A minibinder for the RelE toxin, one change at a time

The starting design was an 84-residue minibinder that sat with two helices against a patch of strands and loops on its target, the addiction module toxin RelE from Bacteroidota. Nothing here was measured in an experiment; the structures and binding outcomes are all predictions.

Target sequence: MVIFSYSTLRDFFQKYPDAKDALISWYKITEKASFSTSHDVKLAFNSVDAIGRGLYVFNIRGNAYRLIVKIKFKSRTVFIRFIGTHQQYDKIDVQSLWKT

Starting design: VDYPLFFELKKEAERFFSDEREITRFYEKLADAADVAKSAQELKKKAIKLLRAFVKKVAGPNAKFTLNVTVDKNDRVTDVKVIN

The two are predicted to dock like this:
Amino acid sequence: MVIFSYSTLRDFFQKYPDAKDALISWYKITEKASFSTSHDVKLAFNSVDAIGRGLYVFNIRGNAYRLIVKIKFKSRTVFIRFIGTHQQYDKIDVQSLWKT
Amino acid sequence: VDYPLFFELKKEAERFFSDEREITRFYEKLADAADVAKSAQELKKKAIKLLRAFVKKVAGPNAKFTLNVTVDKNDRVTDVKVIN
Repeated sequence: MVIFSYSTLRDFFQKYPDAKDALISWYKITEKASFSTSHDVKLAFNSVDAIGRGLYVFNIRGNAYRLIVKIKFKSRTVFIRFIGTHQQYDKIDVQSLWKT
Repeated sequence: VDYPLFFELKKEAERFFSDEREITRFYEKLADAADVAKSAQELKKKAIKLLRAFVKKVAGPNAKFTLNVTVDKNDRVTDVKVIN
């Protein structure tokens, strides 16, 4: 998959250093993967939730962080929509992420 | 979908542009075109149009440039270059 963008993850783990290893692991697995369906994503990641409109929620470093991405299977692209603490995730409006 | 096309377009866009938000927006439009394209030829045409529009946005509406698209014997894109 082509991921947009590593710099978004880097900027986050510079502020939250304990997220670094988990985010780099997620990035490497996803970059090497060729996901064709939601099933392929769920096979690669045990803790992923599909929330509709191509959006997926990952647990990073257990339940400490949430990563939300948009996956475009035909183009093999992944767009990072949100990365934050669990508390920051609880405050977001998911419908607003569908608009971006 | 033609993954080599997306890879070559990414390389060329990153060479001409440093604004990650504009590059990401371009790739989102390209991904949306891939979702609706009915053939590899239709996707290629849409992708070239999107790249041309993106280059004009950055270089200005009066900029002159040439898009060189290289294809293999299977009609797959192997290179994209913007010549200004």

The binder's Val1 lay against target Lys74, and along its first helix Tyr3, Phe6 and Lys10 met target Arg76, Ser75 and Phe4, respectively. From the second helix, Thr24, Tyr27, Glu28 and Ala31 gathered around target Phe79. Binder Glu20 hydrogen-bonded to target Ser7, while salt bridges tied Glu28 to target Arg81, and Asp32 and Asp35 to target Lys72.

Each step made a change to the best design so far, called the reference, and only improvements were carried forward.

In the first step, the predicted effect of p.Asp2Tyr on binding, judged against the starting design, was neutral. Asp2, in the binder's N-terminal loop, had no steady partner, whereas the tyrosine leaned on target Lys74. Binder Phe6 also reached target Thr77, but Val1 let go of Lys74, so gains and losses may have cancelled.

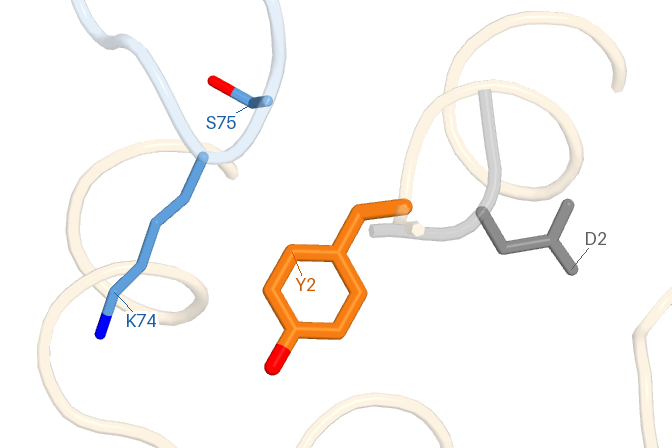
The p.Asp2Tyr change by target Lys74 and Ser75, with the old side chain gray, the new one orange and target residues blue. These views use one predicted model apiece and draw its polar contacts as dashes; the text counts only contacts that most of the models share.

Next came p.Val1Ser, and predicted affinity was maintained. The smaller, polar serine gave up the valine's contact with target Lys74 and found no steady replacement, suggesting that this contact was worth little here.

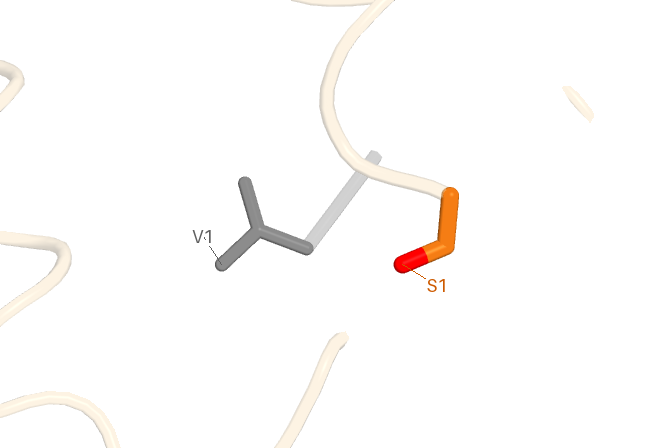
The p.Val1Ser change, with the old binder laid onto the new pose and no target residue near enough to draw.

For the p.Tyr27Phe variant, the modelled strength of binding grew. The tyrosine had rested against target Phe4 and Phe79, and the phenylalanine kept Phe4. Elsewhere, binder Phe6 gained target Thr77 and Val1 lost target Lys74. A ring without a hydroxyl is probably cheaper to bury in such nonpolar surroundings. This variant became the reference.

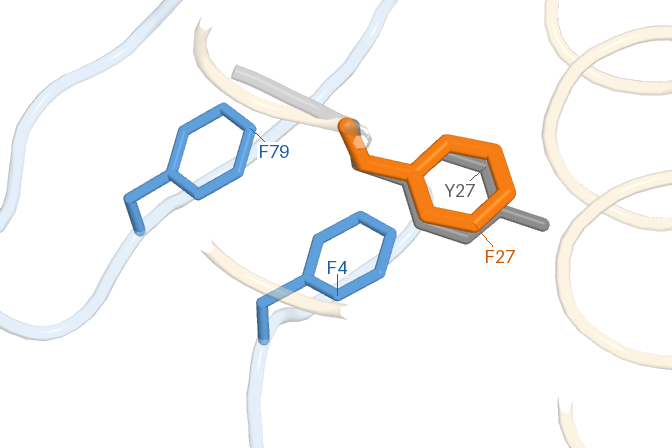
The p.Tyr27Phe change beside target Phe4 and Phe79.

The binder bearing p.Glu28Ile was predicted to stick as well as the reference. Isoleucine stayed against target Phe79 but could not keep the salt bridge to target Arg81, and binder Val1 returned to target Lys74. Greasier packing may have made up for the lost charge pair.

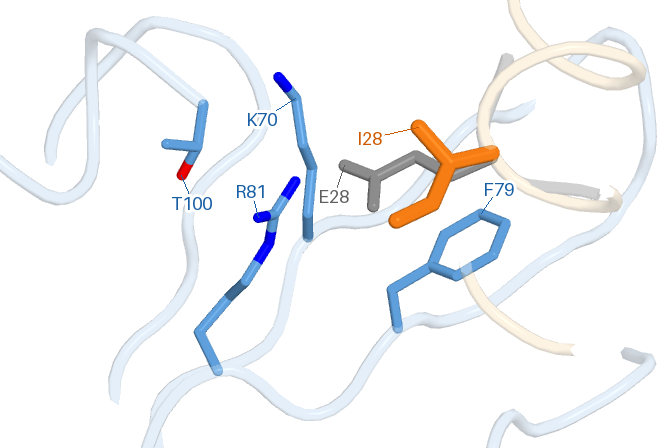
The p.Glu28Ile change among target Lys70, Phe79, Arg81 and Thr100.

Against the reference, p.Phe6Tyr came out weaker in the prediction. Both rings lay on target Ser75 and Thr77, so the contacts alone did not explain it. Possibly the added hydroxyl was partly buried without a good hydrogen-bond partner.

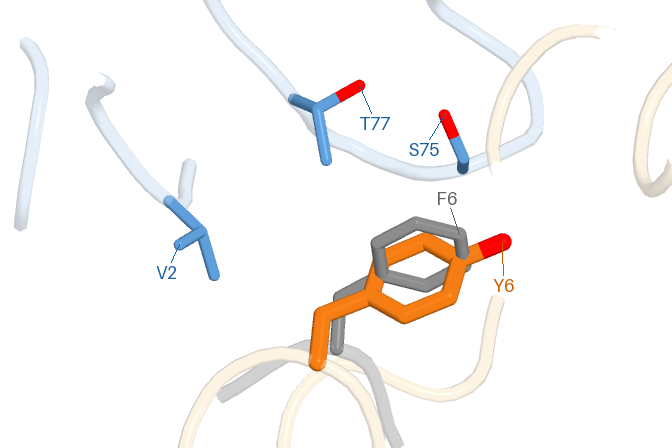
The p.Phe6Tyr change near target Val2, Ser75 and Thr77.

The computed effect of p.Phe7Lys, one residue further along the first helix, was neutral. Phenylalanine and lysine each only grazed target Val2, while binder Val1 regained target Lys74. Tolerating a charge in place of a ring suggested a position largely open to solvent.

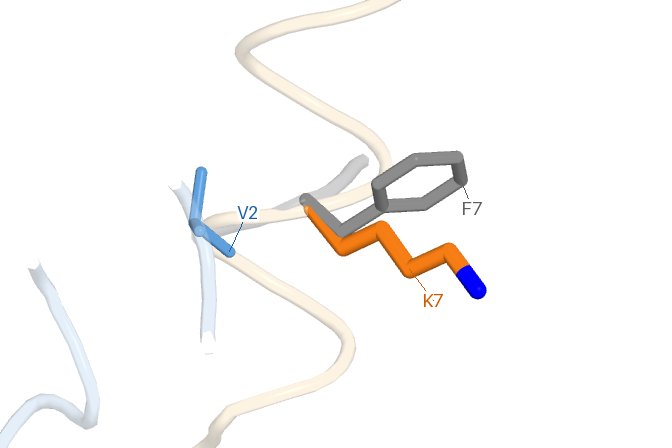
The p.Phe7Lys change next to target Val2.

The next step was p.Ala31Leu, and predicted affinity worsened. Alanine had fitted against target Lys72 and Phe79, and leucine reached target Ser75 and Thr77 as well. Binder Phe6 lost those same partners, and Lys10 lost target Val2. New contacts from binder Tyr3, Phe7 and Glu28 did not make up the difference. The larger side chain seems to have crowded Phe6 out of its place.

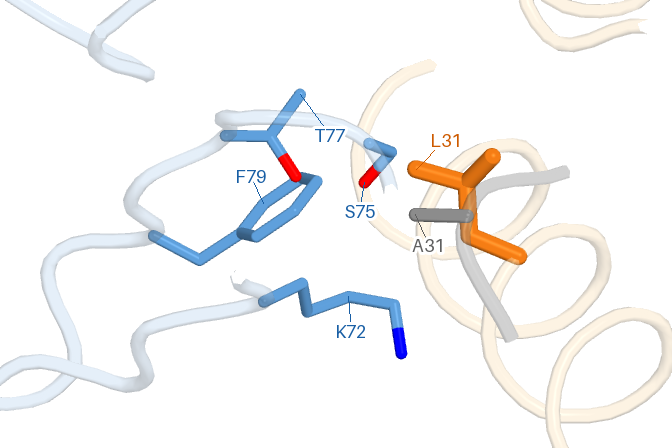
The p.Ala31Leu change among target Lys72, Ser75, Thr77 and Phe79.

For p.Asp2Tyr, now made alongside Phe27, the expected strength of binding grew. The aspartate had only brushed target Arg76, whereas the tyrosine's backbone hydrogen-bonded to the backbone of target Lys74. That bond had not appeared when the same change was neutral in the first step, so the side chain may have helped by settling the loop differently in this background. Tyr2 joined Phe27 in the reference.

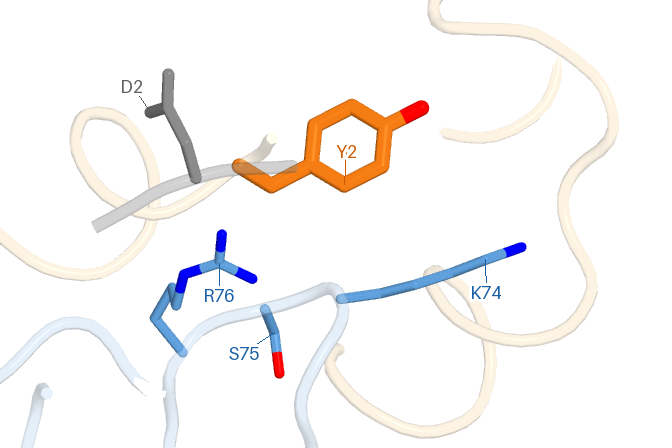
The p.Asp2Tyr change with target Lys74, Ser75 and Arg76.

With p.Glu20Tyr, the modelled binder held on as well as the reference. Its hydrogen bond to target Ser7 gave way to ring contacts with target Ser7 and Thr8 and a hydrogen bond to target Asp11. Binder Thr24 gained target Phe4 while Tyr3 lost target Met1, in what looked like an even trade.

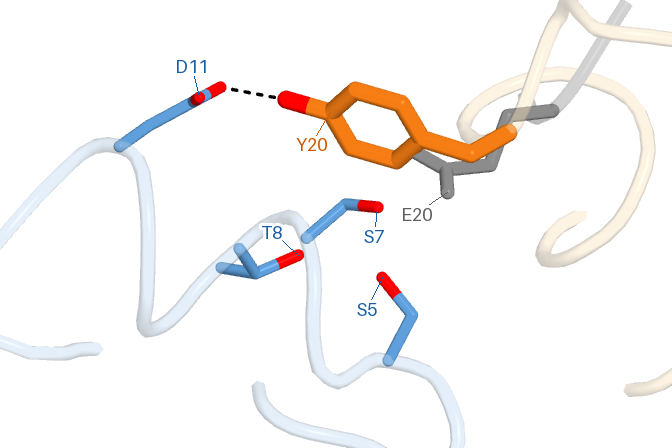
The p.Glu20Tyr change near target Ser5, Ser7, Thr8 and Asp11.

The effect of p.Ala37Asn, judged against the reference, was a reduction in predicted binding. In this loop after the second helix, both residues made only glancing contact with target Lys74, which left the loss unexplained.

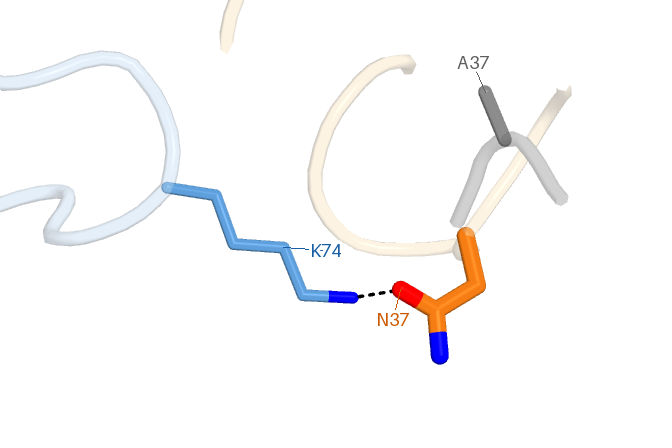
The p.Ala37Asn change beside target Lys74.

Then came p.Glu20Leu, with computed affinity maintained. Leucine's side chain could not hydrogen-bond to target Ser7 and hardly reached it. Together with the tyrosine result, this suggested that the glutamate's bond was dispensable, perhaps because water served the serine equally well.

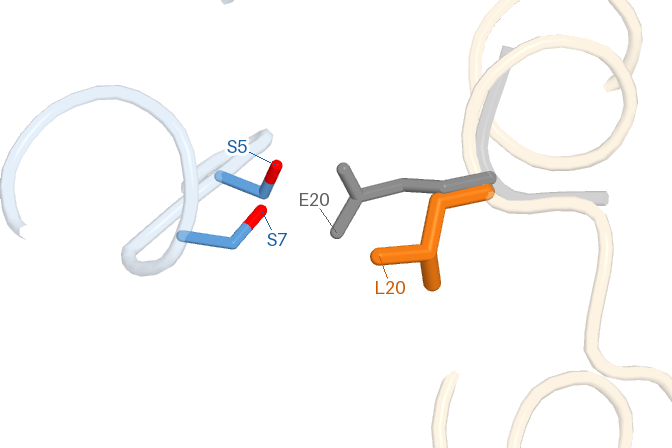
The p.Glu20Leu change by target Ser5 and Ser7.

For p.Phe7Lys, repeated with Tyr2 in place, the predicted strength of binding persisted. Binder Phe7 by now rested properly against target Val2, and lysine only skimmed it. Even this closer ring contact apparently added little.

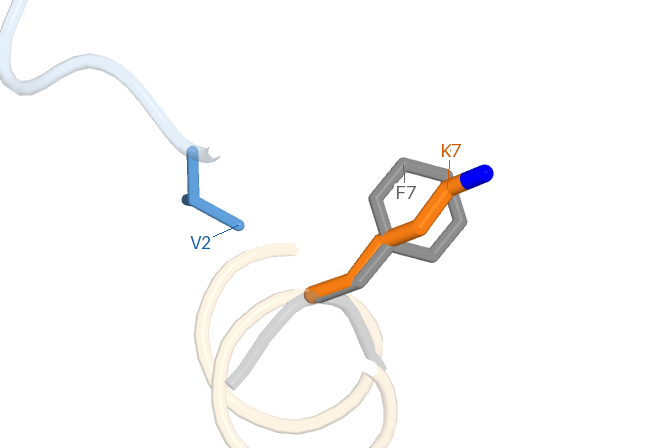
Target Val2 alongside the p.Phe7Lys change.

The binder bearing p.Phe27Asn was predicted to stick far worse than the reference. Asparagine still met target Phe4 and Phe79, as the phenylalanine did in this reference, but binder Tyr3 lost target Met1 and Phe6 lost target Thr77. A small polar amide probably covered those rings poorly and paid heavily for leaving water, even though its neighbors were the same.

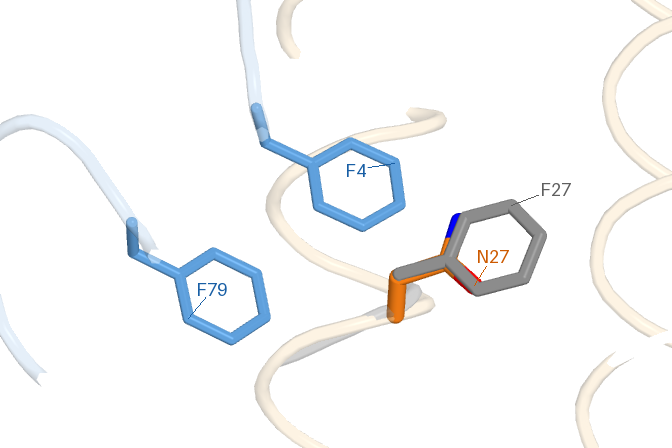
The p.Phe27Asn change with target Phe4 and Phe79.

Compared with the reference, p.Lys10Tyr was computed to be weaker. Either side chain lay against target Val2 and Phe4, while binder Glu20 gained a hydrogen bond to target Ser5 and Tyr3 lost target Met1. The cause was unclear, though lysine's flexible carbon chain may follow this surface better than a rigid ring.

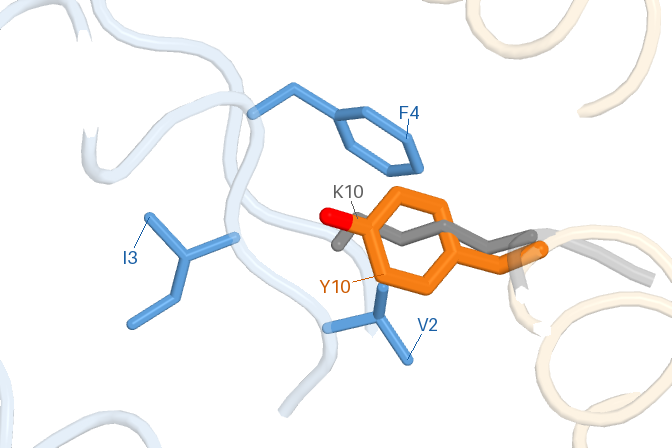
The p.Lys10Tyr change along target Val2, Ile3 and Phe4.

The predicted effect of p.Phe6Ser on binding was a reduction. Serine touched target Val2 and hydrogen-bonded to the backbone of target Ser75, and binder Thr24 gained target Phe4. However, the ring's packing against target Ser75 and Thr77 was gone. Since tyrosine had also lost ground, the site seemed to prefer a side chain both large and wholly nonpolar.

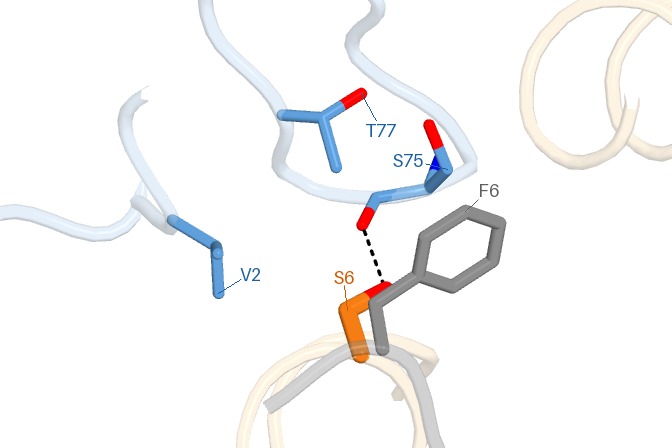
The p.Phe6Ser change by target Val2, Ser75 and Thr77.

The following step was p.Phe7Tyr, and modelled affinity was maintained. The new ring sat on target Val2 as the old one had. A hydroxyl that was costly at binder position 6 was harmless here, plausibly because it could stay in water.

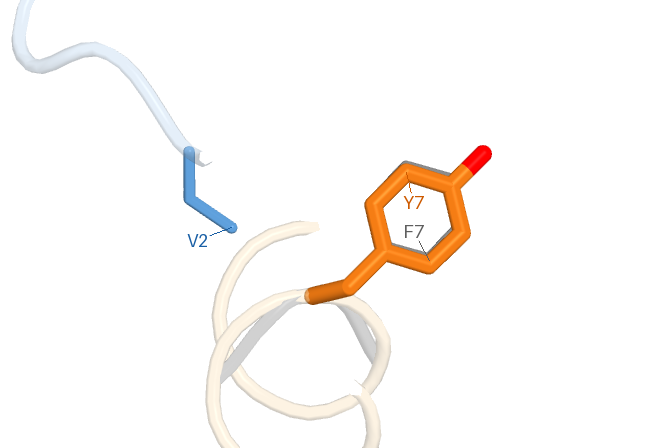
The p.Phe7Tyr change next to target Val2.

For p.Val1Ser, now on a binder carrying Tyr2 and Phe27, the predicted strength of binding grew greatly. Valine had only brushed target Lys74 and Arg76, whereas serine settled against Arg76. That modest shift hardly explained so large a gain. Because the change had been neutral on the starting design, its benefit appeared to depend on Tyr2, Phe27 or both. Ser1 was carried into the reference.

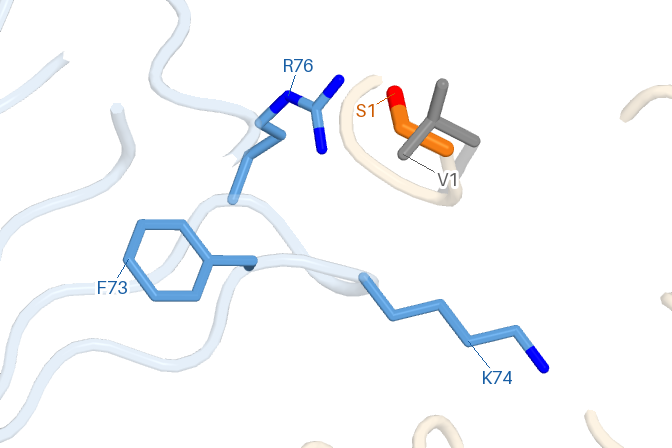
The p.Val1Ser change near target Phe73, Lys74 and Arg76.

The binder bearing p.Thr24Ala was expected to hold the target less well than this reference. Threonine had pressed against target Phe79, but alanine scarcely reached it or target Phe4. Binder Glu28 gained a salt bridge to target Lys70, which apparently did not repay the lost packing.

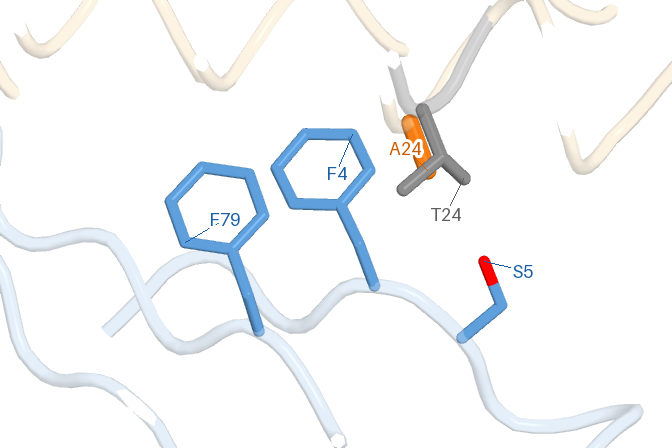
The p.Thr24Ala change with target Phe4, Ser5 and Phe79.

Set against the reference, p.Phe27Trp was far weaker in the prediction. Tryptophan kept target Phe4 and Phe79 and extended to target Val2 and Thr77. Meanwhile binder Ser1 lost target Arg76, Tyr2 lost its backbone bond to target Lys74, and Tyr3 lost target Met1. The bulkier ring may have acted as a wedge, loosening the binder's N-terminus.

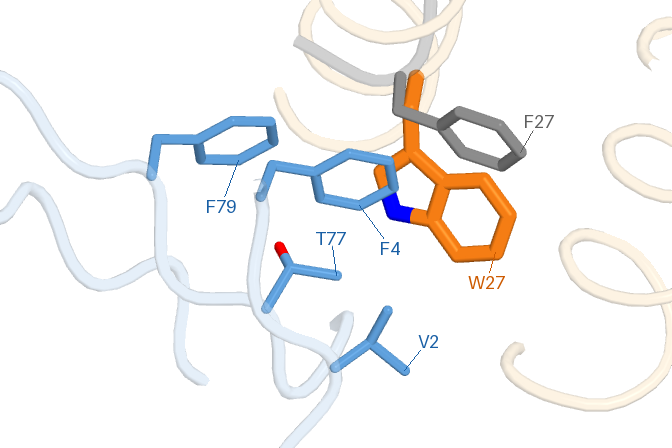
The p.Phe27Trp change among target Val2, Phe4, Thr77 and Phe79.

The best design of the series combined p.Tyr27Phe, p.Asp2Tyr and p.Val1Ser. It ranked far above the start in predicted binding, with a confidently modelled interface.

Final design: SYYPLFFELKKEAERFFSDEREITRFFEKLADAADVAKSAQELKKKAIKLLRAFVKKVAGPNAKFTLNVTVDKNDRVTDVKVIN

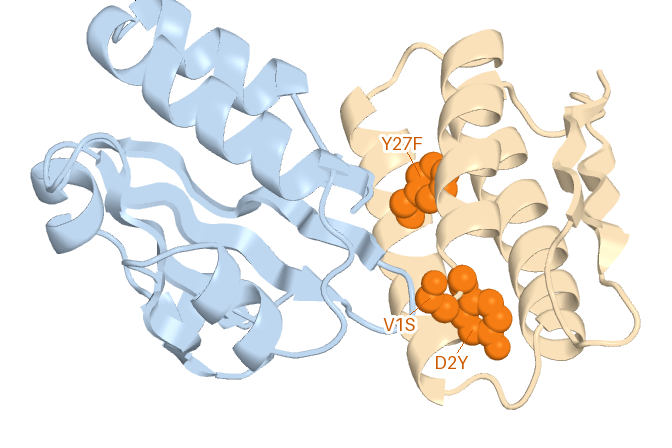
The final complex, with the target pale blue, the binder pale orange and side chains that differ from the start as orange spheres.

For this target, the predictions favored a closely fitted nonpolar center over its Phe4 and Phe79. Binder position 27 did best with phenylalanine, less well with tyrosine, and far worse with asparagine or tryptophan. Around it, they preferred Thr24 to a shorter residue, Ala31 to a larger one and Lys10 to a ring, with Phe6 covering target Ser75 and Thr77.

At the edge, the predictions favored binder Ser1 and Tyr2 against target Arg76 and Lys74, though neither had helped alone on the starting design. Binder Ala34 and Ala37 offered backbone hydrogen bonds to target Lys74 in the final model, and Asp32 and Asp35 paired with target Lys72, although those acids were never varied. Binder positions 7, 20 and 28 tolerated what was tried. The things to avoid were extra bulk at 27 or 31, polar groups at 6 or 27, tyrosine at 10, trimming at 24 and asparagine at 37.